# Side-chain swaps in a minibinder against an ECF sigma factor

The target was an RNA polymerase sigma-70 factor of the ECF subfamily, from Bacillota.

Target sequence: MDEEHRLIRRIQKTGSAADADTLIRKYYDEIYVYAYRQTSDKETAMDLTQDIFVSVLKSIGRYDGSLSSFRTWLYRVATNKAIDRLRSRQIKNVPLDVDALDAPDESAFARQMEIRDMTRRLQSYVGTMDTDTQQIFRLKFFGEYTFSQIAEVLSIPESTVKTKYYRMLKSIKKEFDDEYTDAR

Starting binder sequence: SFSPFIQAIQDKLEVVLKHLKRQGNKEGEALLAELEEVRASDGENGDEDDDAVLRMKLRASAILEAAQ

Computed backbone of the complex, before any changes:
Amino acid sequence: MDEEHRLIRRIQKTGSAADADTLIRKYYDEIYVYAYRQTSDKETAMDLTQDIFVSVLKSIGRYDGSLSSFRTWLYRVATNKAIDRLRSRQIKNVPLDVDALDAPDESAFARQMEIRDMTRRLQSYVGTMDTDTQQIFRLKFFGEYTFSQIAEVLSIPESTVKTKYYRMLKSIKKEFDDEYTDAR
Amino acid sequence: SFSPFIQAIQDKLEVVLKHLKRQGNKEGEALLAELEEVRASDGENGDEDDDAVLRMKLRASAILEAAQ
Repeated sequence: MDEEHRLIRRIQKTGSAADADTLIRKYYDEIYVYAYRQTSDKETAMDLTQDIFVSVLKSIGRYDGSLSSFRTWLYRVATNKAIDRLRSRQIKNVPLDVDALDAPDESAFARQMEIRDMTRRLQSYVGTMDTDTQQIFRLKFFGEYTFSQIAEVLSIPESTVKTKYYRMLKSIKKEFDDEYTDAR
Repeated sequence: SFSPFIQAIQDKLEVVLKHLKRQGNKEGEALLAELEEVRASDGENGDEDDDAVLRMKLRASAILEAAQ
């Protein structure tokens, strides 16, 4: 922690490329996993990860370690970039893989494809909601954050996080229930 | 009880997770056990059970993507 603070201060003061590389390497894998969970596509996840770290380096001069840890600030940057980047991709999604006929268990593969489609449509629907709700959704589902941790990342009360989250769940159920009444 | 949407997710997850278990996938087997516990509650815990089901769906998606 003290070493990381000094590393960040040097980057802020001098723009040190070597120190920036060290910082990026420390967090690269966890940010890539976070990006991958949201895109489910290696190429898109790599592009999003790159965009995240470009944004980090552009904005690191504004990072204030007295207000939050670097990891907390990093995930706020990552989440905002994911919202911006993936919004445009939701209508140009890669076609579903029809290679399901190769699988010995055709029913399981068909259900897998339906789950993928549901996830894509959930993200699209949540994308029509307010920004706080979209941030809460991504941190909770893809970052596996607790409500307390999300409240810290977003600088809003935990009670507000919970209220927005469960209101989102209610809205999702209302939006999708008719479509799946016959799918049981 | 669970809403139609949440019930449909559970039904699809059960098929997928049983498949993963048959393939020896330990994460899939653990998720199947979690799903069976949530289904046994029959929605007793309301929003918390709905949250659990939706999060299981995303976890299962991640397991399946990693297997490819």

All structures and outcomes here were computed rather than measured, so they are plausible predictions that remain untested.

## Where helices 1 and 3 begin

The first variant carried Asp51→Glu, in helix 3 of the binder, and gave a large predicted gain over the starting design. The aspartate had rested against the target's Tyr165 and hydrogen-bonded to it. Glutamate did the same, but also formed a salt bridge with the target's Lys140 and lay against Phe141.

Nearby, binder Arg55 no longer sat close to the like charge of Lys140, while binder Leu58 and Ser61 met the target's Phe137 and Thr119, respectively. Since both acids carry the same charge, the likely advantage was reach: an extra methylene brought the carboxylate to the lysine. This variant became the parent sequence, meaning the best design so far, on which new swaps were made and judged.

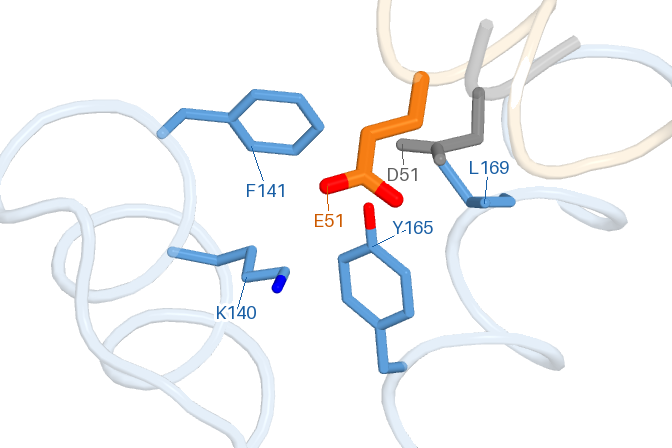
Asp51→Glu, with the old side chain in gray, the new one in orange, and the target's Lys140, Phe141, Tyr165 and Leu169 in blue. Dashes in these pictures mark polar contacts in a single prediction; the description keeps to bonds found in a majority of the models.

Near the start of helix 1, Phe5→Tyr was predicted to improve binding, and it joined Glu51 in the parent sequence. Both rings nestled among the target's Met118, Ile172, Phe176, Asp177 and Tyr180, with the same backbone hydrogen bond to Asp177. The added hydroxyl may have suited the polar rim of this largely hydrophobic site, but the contacts themselves did not explain the gain.

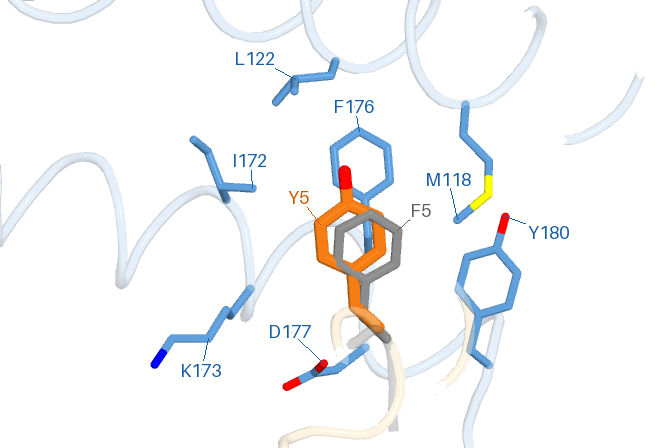
Phe5→Tyr among target residues including Met118, Ile172, Phe176, Asp177 and Tyr180.

## Acidic residues in and before helix 3

Asp42→Gly, in a binder loop, left predicted binding about the same. Neither residue made lasting contact with the target, so removing the charge and freeing the backbone apparently mattered little to the interface. The parent sequence kept Asp42.

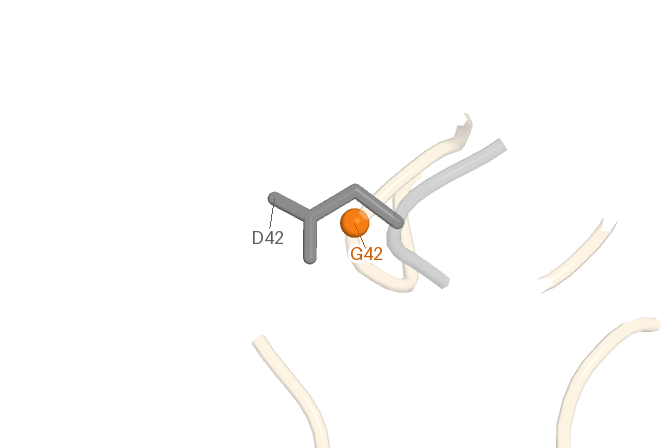
Asp42→Gly, with no target residue near enough to be drawn.

In helix 3, Asp50→Trp was predicted to destabilize the complex severely and was set aside. The aspartate had formed a salt bridge with the target's Lys173. Tryptophan instead spread across Leu169, Ile172 and Lys173, and the binder shifted on the target.

The effects reached helix 1, where binder Ile6 parted from Lys173 and binder Lys12 lost its salt bridge to the target's Glu114. New packing by binder Leu54 and Leu58 evidently did not compensate. The missing charge, the added bulk or both could have been responsible, since this swap changed them together.

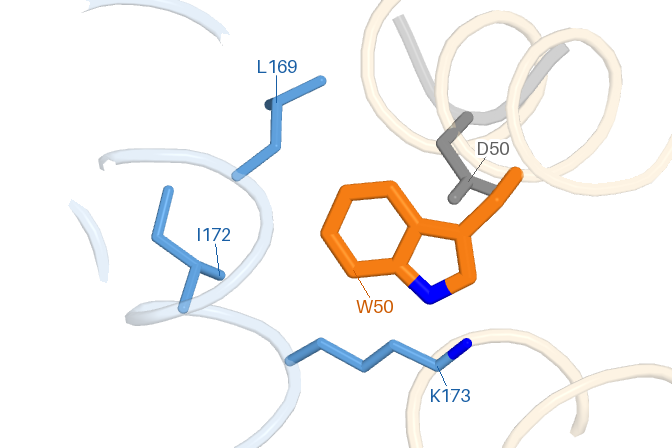
Asp50→Trp beside the target's Leu169, Ile172 and Lys173.

One position along, Glu51→Asn produced a large predicted loss, so glutamate stayed. Asparagine still touched the target's Tyr165 and hydrogen-bonded to it, but gave up the salt bridge with Lys140 and the contact with Phe141. That was just the pattern aspartate had shown. Taken together, the three residues suggested that holding Tyr165 was not enough, and that this position suited an acid long enough to reach Lys140.

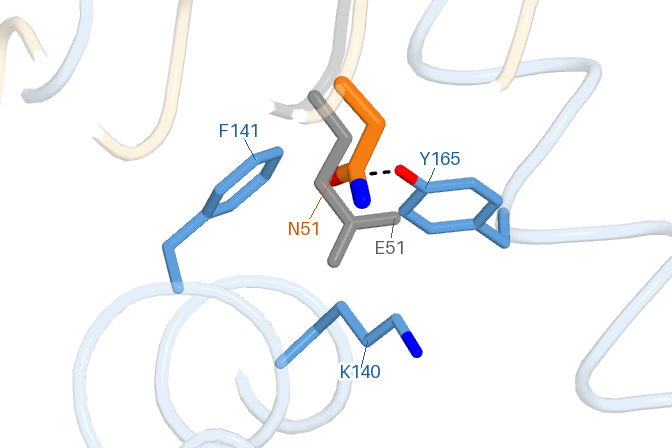
Glu51→Asn with the target's Lys140, Phe141 and Tyr165.

Toward the far end of helix 3, Glu65→Ser made no appreciable difference to predicted binding and was not kept. Glutamate had leaned on the target's Tyr36 and paired with Arg116, whereas serine had no consistent partner. A salt bridge thus vanished at no evident cost, perhaps because water competes well for charges at the edge of an interface.

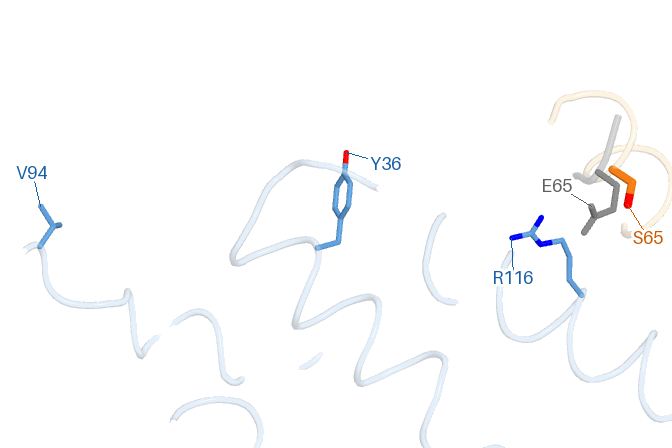
Glu65→Ser near the target's Tyr36, Val94 and Arg116.

## Position 5 and the middle of helix 3

Back in helix 1, Tyr5→Leu was predicted to impair binding greatly, and the parent sequence retained tyrosine. Leucine preserved the backbone hydrogen bond to the target's Asp177, still met Ile172, Phe176 and Tyr180, and even picked up Lys173. It no longer reached the target's Met118, however. Hydrophobic character alone seemed insufficient here: a short, branched side chain probably could not fill the space as a broad, flat ring did.

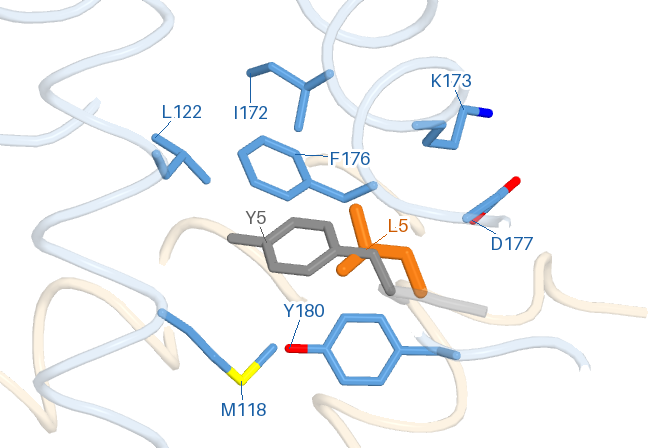
Tyr5→Leu amid target residues including Met118, Ile172, Lys173, Phe176, Asp177 and Tyr180.

With Ser61→Ala, in helix 3, the predicted stability of the complex was essentially unchanged. Both small side chains sat against the target's Thr119, although the binder settled into a different pose. The serine hydroxyl appeared to contribute little, but removing it offered no advantage, and Ser61 remained.

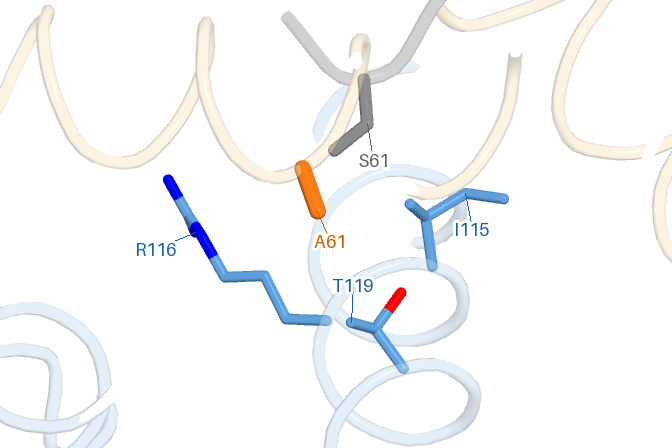
Ser61→Ala next to the target's Ile115, Arg116 and Thr119.

A turn earlier on the same helix, Lys57→Met was predicted to stabilize the complex. Lysine had lain along the target's Ile115 and hydrogen-bonded to Thr119. Methionine kept the Ile115 contact, gave up the hydrogen bond, and reached the target's Met118 and Leu122.

Those residues formed a nonpolar stripe along one target helix. Methionine is long and flexible like lysine, but has no charged tip to be stripped of water, which probably made it the better match. Met57 was carried forward with Tyr5 and Glu51.

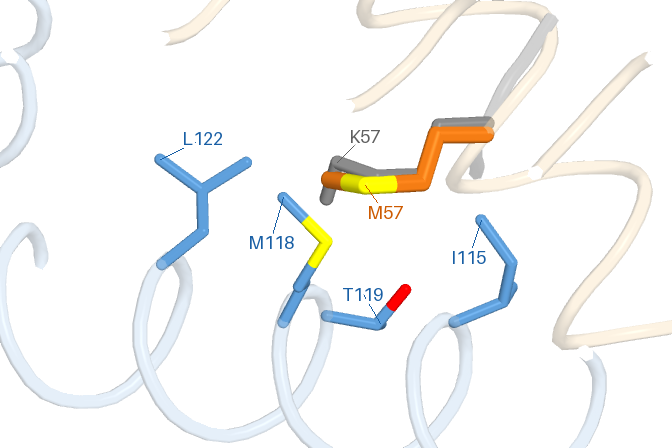
Lys57→Met against the target's Ile115, Met118, Thr119 and Leu122.

On this new parent sequence, Tyr5→Lys brought a large predicted loss and was dropped. Lysine still touched the target's Phe176, Asp177 and Tyr180, but lost Met118, Ile172 and the backbone hydrogen bond to Asp177. Binder Pro4 also came away from the target's Asp177 and Thr181, and the salt bridge from binder Lys12 to target Glu114 broke.

Contacts gained elsewhere, including a salt bridge between binder Arg59 and target Glu144, did not make up the difference. As with leucine, the ring was probably missed, and a charged amine would also be costly to bury among these nonpolar neighbors.

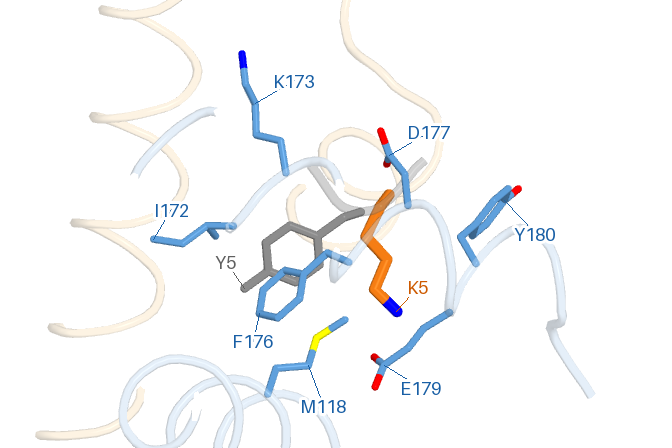
Tyr5→Lys with target residues including Met118, Ile172, Phe176, Asp177 and Tyr180.

Ser61→Ala came up again, now alongside Met57, and was neutral for predicted binding. Alanine rested on the target's Thr119 just as serine had, and binder Arg59 gained a salt bridge to target Glu144 without evident benefit. The two small residues therefore looked interchangeable in both backgrounds, and the parent sequence stood.

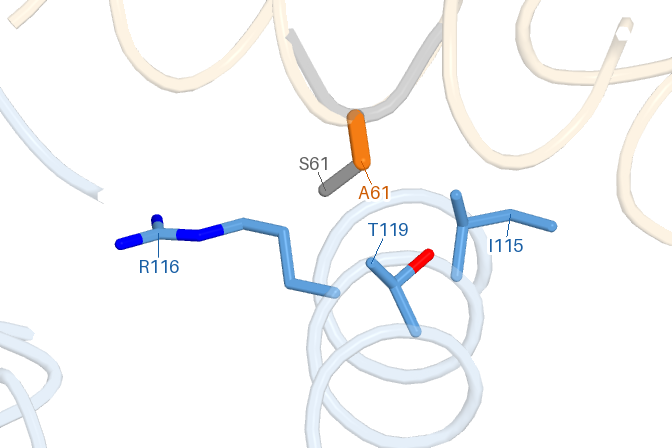
Ser61→Ala in the Met57 background, with the target's Ile115, Arg116 and Thr119.

## Around the ends of the helices

Near the binder's C-terminus, Ala66→Leu yielded neither a predicted gain nor a loss, and it was not adopted. Alanine had made no persistent contact, while leucine lay against the target's Tyr36 and added a backbone hydrogen bond to it. Binder Arg59 paired with target Glu144 but also approached the positive charge of target Arg37. These effects may have cancelled, or each may simply have been small.

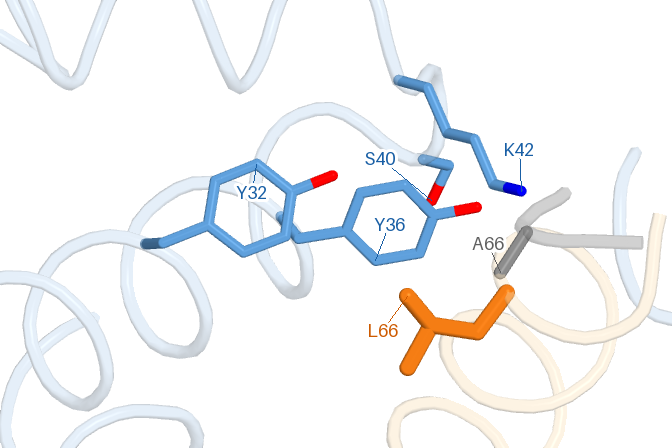
Ala66→Leu near the target's Tyr32, Tyr36, Ser40 and Lys42.

The neighboring swap, Ala67→Gln, left the variant about level with the parent sequence in predicted binding. Neither the methyl group nor the longer amide found a regular partner on the target, consistent with a position outside the interface. Alanine stayed.

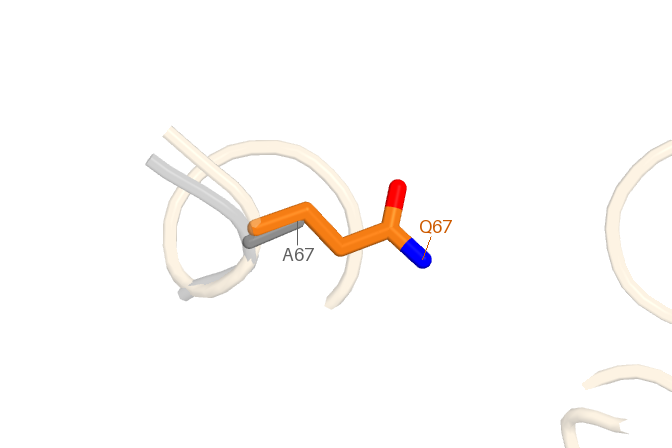
Ala67→Gln, with the old binder overlaid on the new pose and no target residue close enough to draw.

At the start of helix 1, Pro4→Gln was predicted to impair binding, so proline was retained. Its ring had fitted against the target's Asp177, Tyr180 and Thr181, whereas glutamine only grazed Tyr180, Thr181 and Asp182. The binder moved, its Ser3 and Tyr5 both lost their hydrogen bonds to Asp177, and Tyr5 slipped off the target's Ile172.

Binder Phe2 picked up contacts with target Lys173 and Asp177, but these apparently fell short. Proline restricts the backbone and sits comfortably in a helix's first turn, so it may have held its neighbors in position as well as supplying its own packing.

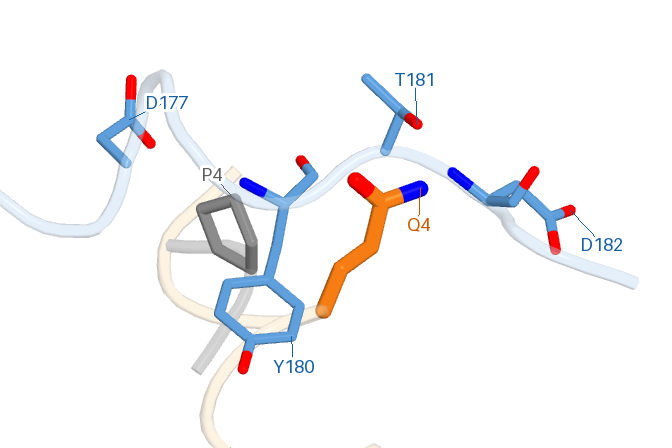
Pro4→Gln beside the target's Asp177, Tyr180, Thr181 and Asp182.

Early in helix 3, Asp47→Ala had little effect on predicted binding and was not carried forward. Aspartate had touched the target's Tyr166 and Leu169 and formed a salt bridge with Lys173, while alanine kept only Tyr166. Binder Asp50 also paired with that lysine, which may have made the acid at position 47 dispensable.

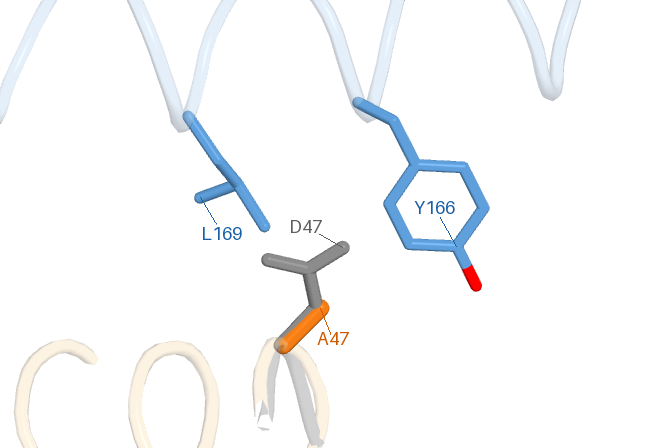
Asp47→Ala near the target's Tyr166 and Leu169, with the old binder overlaid on the new pose.

At the other end of that helix, Leu64→Val left the complex about as stable as before in the predictions. Both side chains met the target's Gln112, so the shorter valine seemed adequate for this contact. The parent sequence kept leucine.

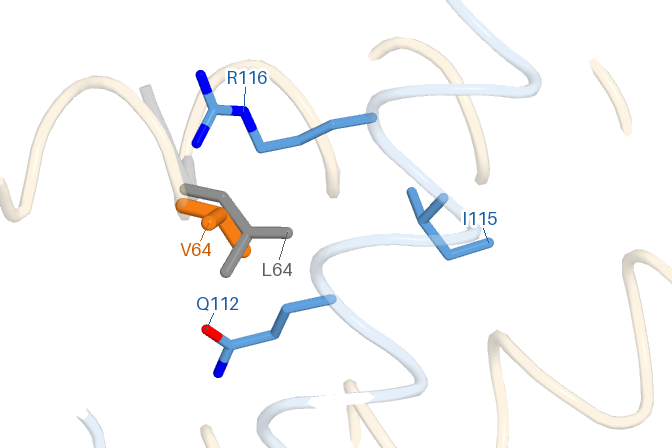
Leu64→Val with the target's Gln112, Ile115 and Arg116.

## The interface as a whole

The best design of the series combined Phe5→Tyr, Asp51→Glu and Lys57→Met. Its interface was modelled with confidence, and it showed a large predicted gain over the starting design.

Final binder sequence: SFSPYIQAIQDKLEVVLKHLKRQGNKEGEALLAELEEVRASDGENGDEDDEAVLRMMLRASAILEAAQ

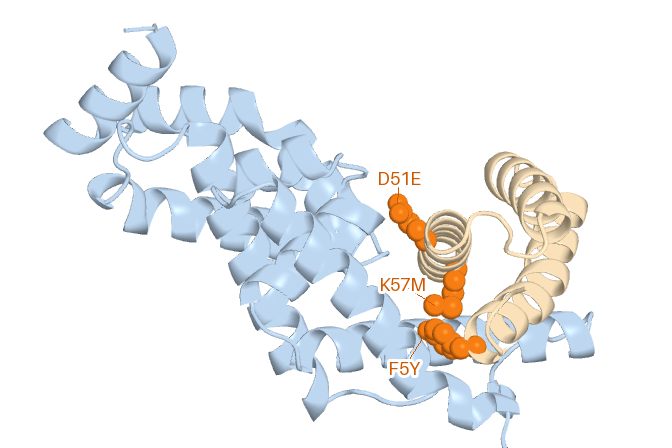
The whole final complex, with the target in pale blue, the binder in pale orange, and the side chains that differ from the start as orange spheres.

On helix 1, the predictions favored an aromatic ring at binder position 5, with tyrosine ahead of phenylalanine, set among the target's Met118, Ile172, Phe176 and Tyr180 and preceded by Pro4. On helix 3, they favored glutamate at 51 to span target Lys140 and Tyr165, a flexible nonpolar methionine at 57 against target Ile115, Met118 and Leu122, and the compact acid Asp50 facing target Lys173.

They argued against leucine or lysine at binder position 5, glutamine at 4, a bulky tryptophan at 50, and the shorter aspartate or asparagine at 51. Positions 42, 47, 61, 64, 66 and 67, like the salt-bridging position 65, tolerated the swaps tried. Overall, the predictions favored side chains that fitted the target's nonpolar surface, together with acids placed to reach its Lys140 and Lys173.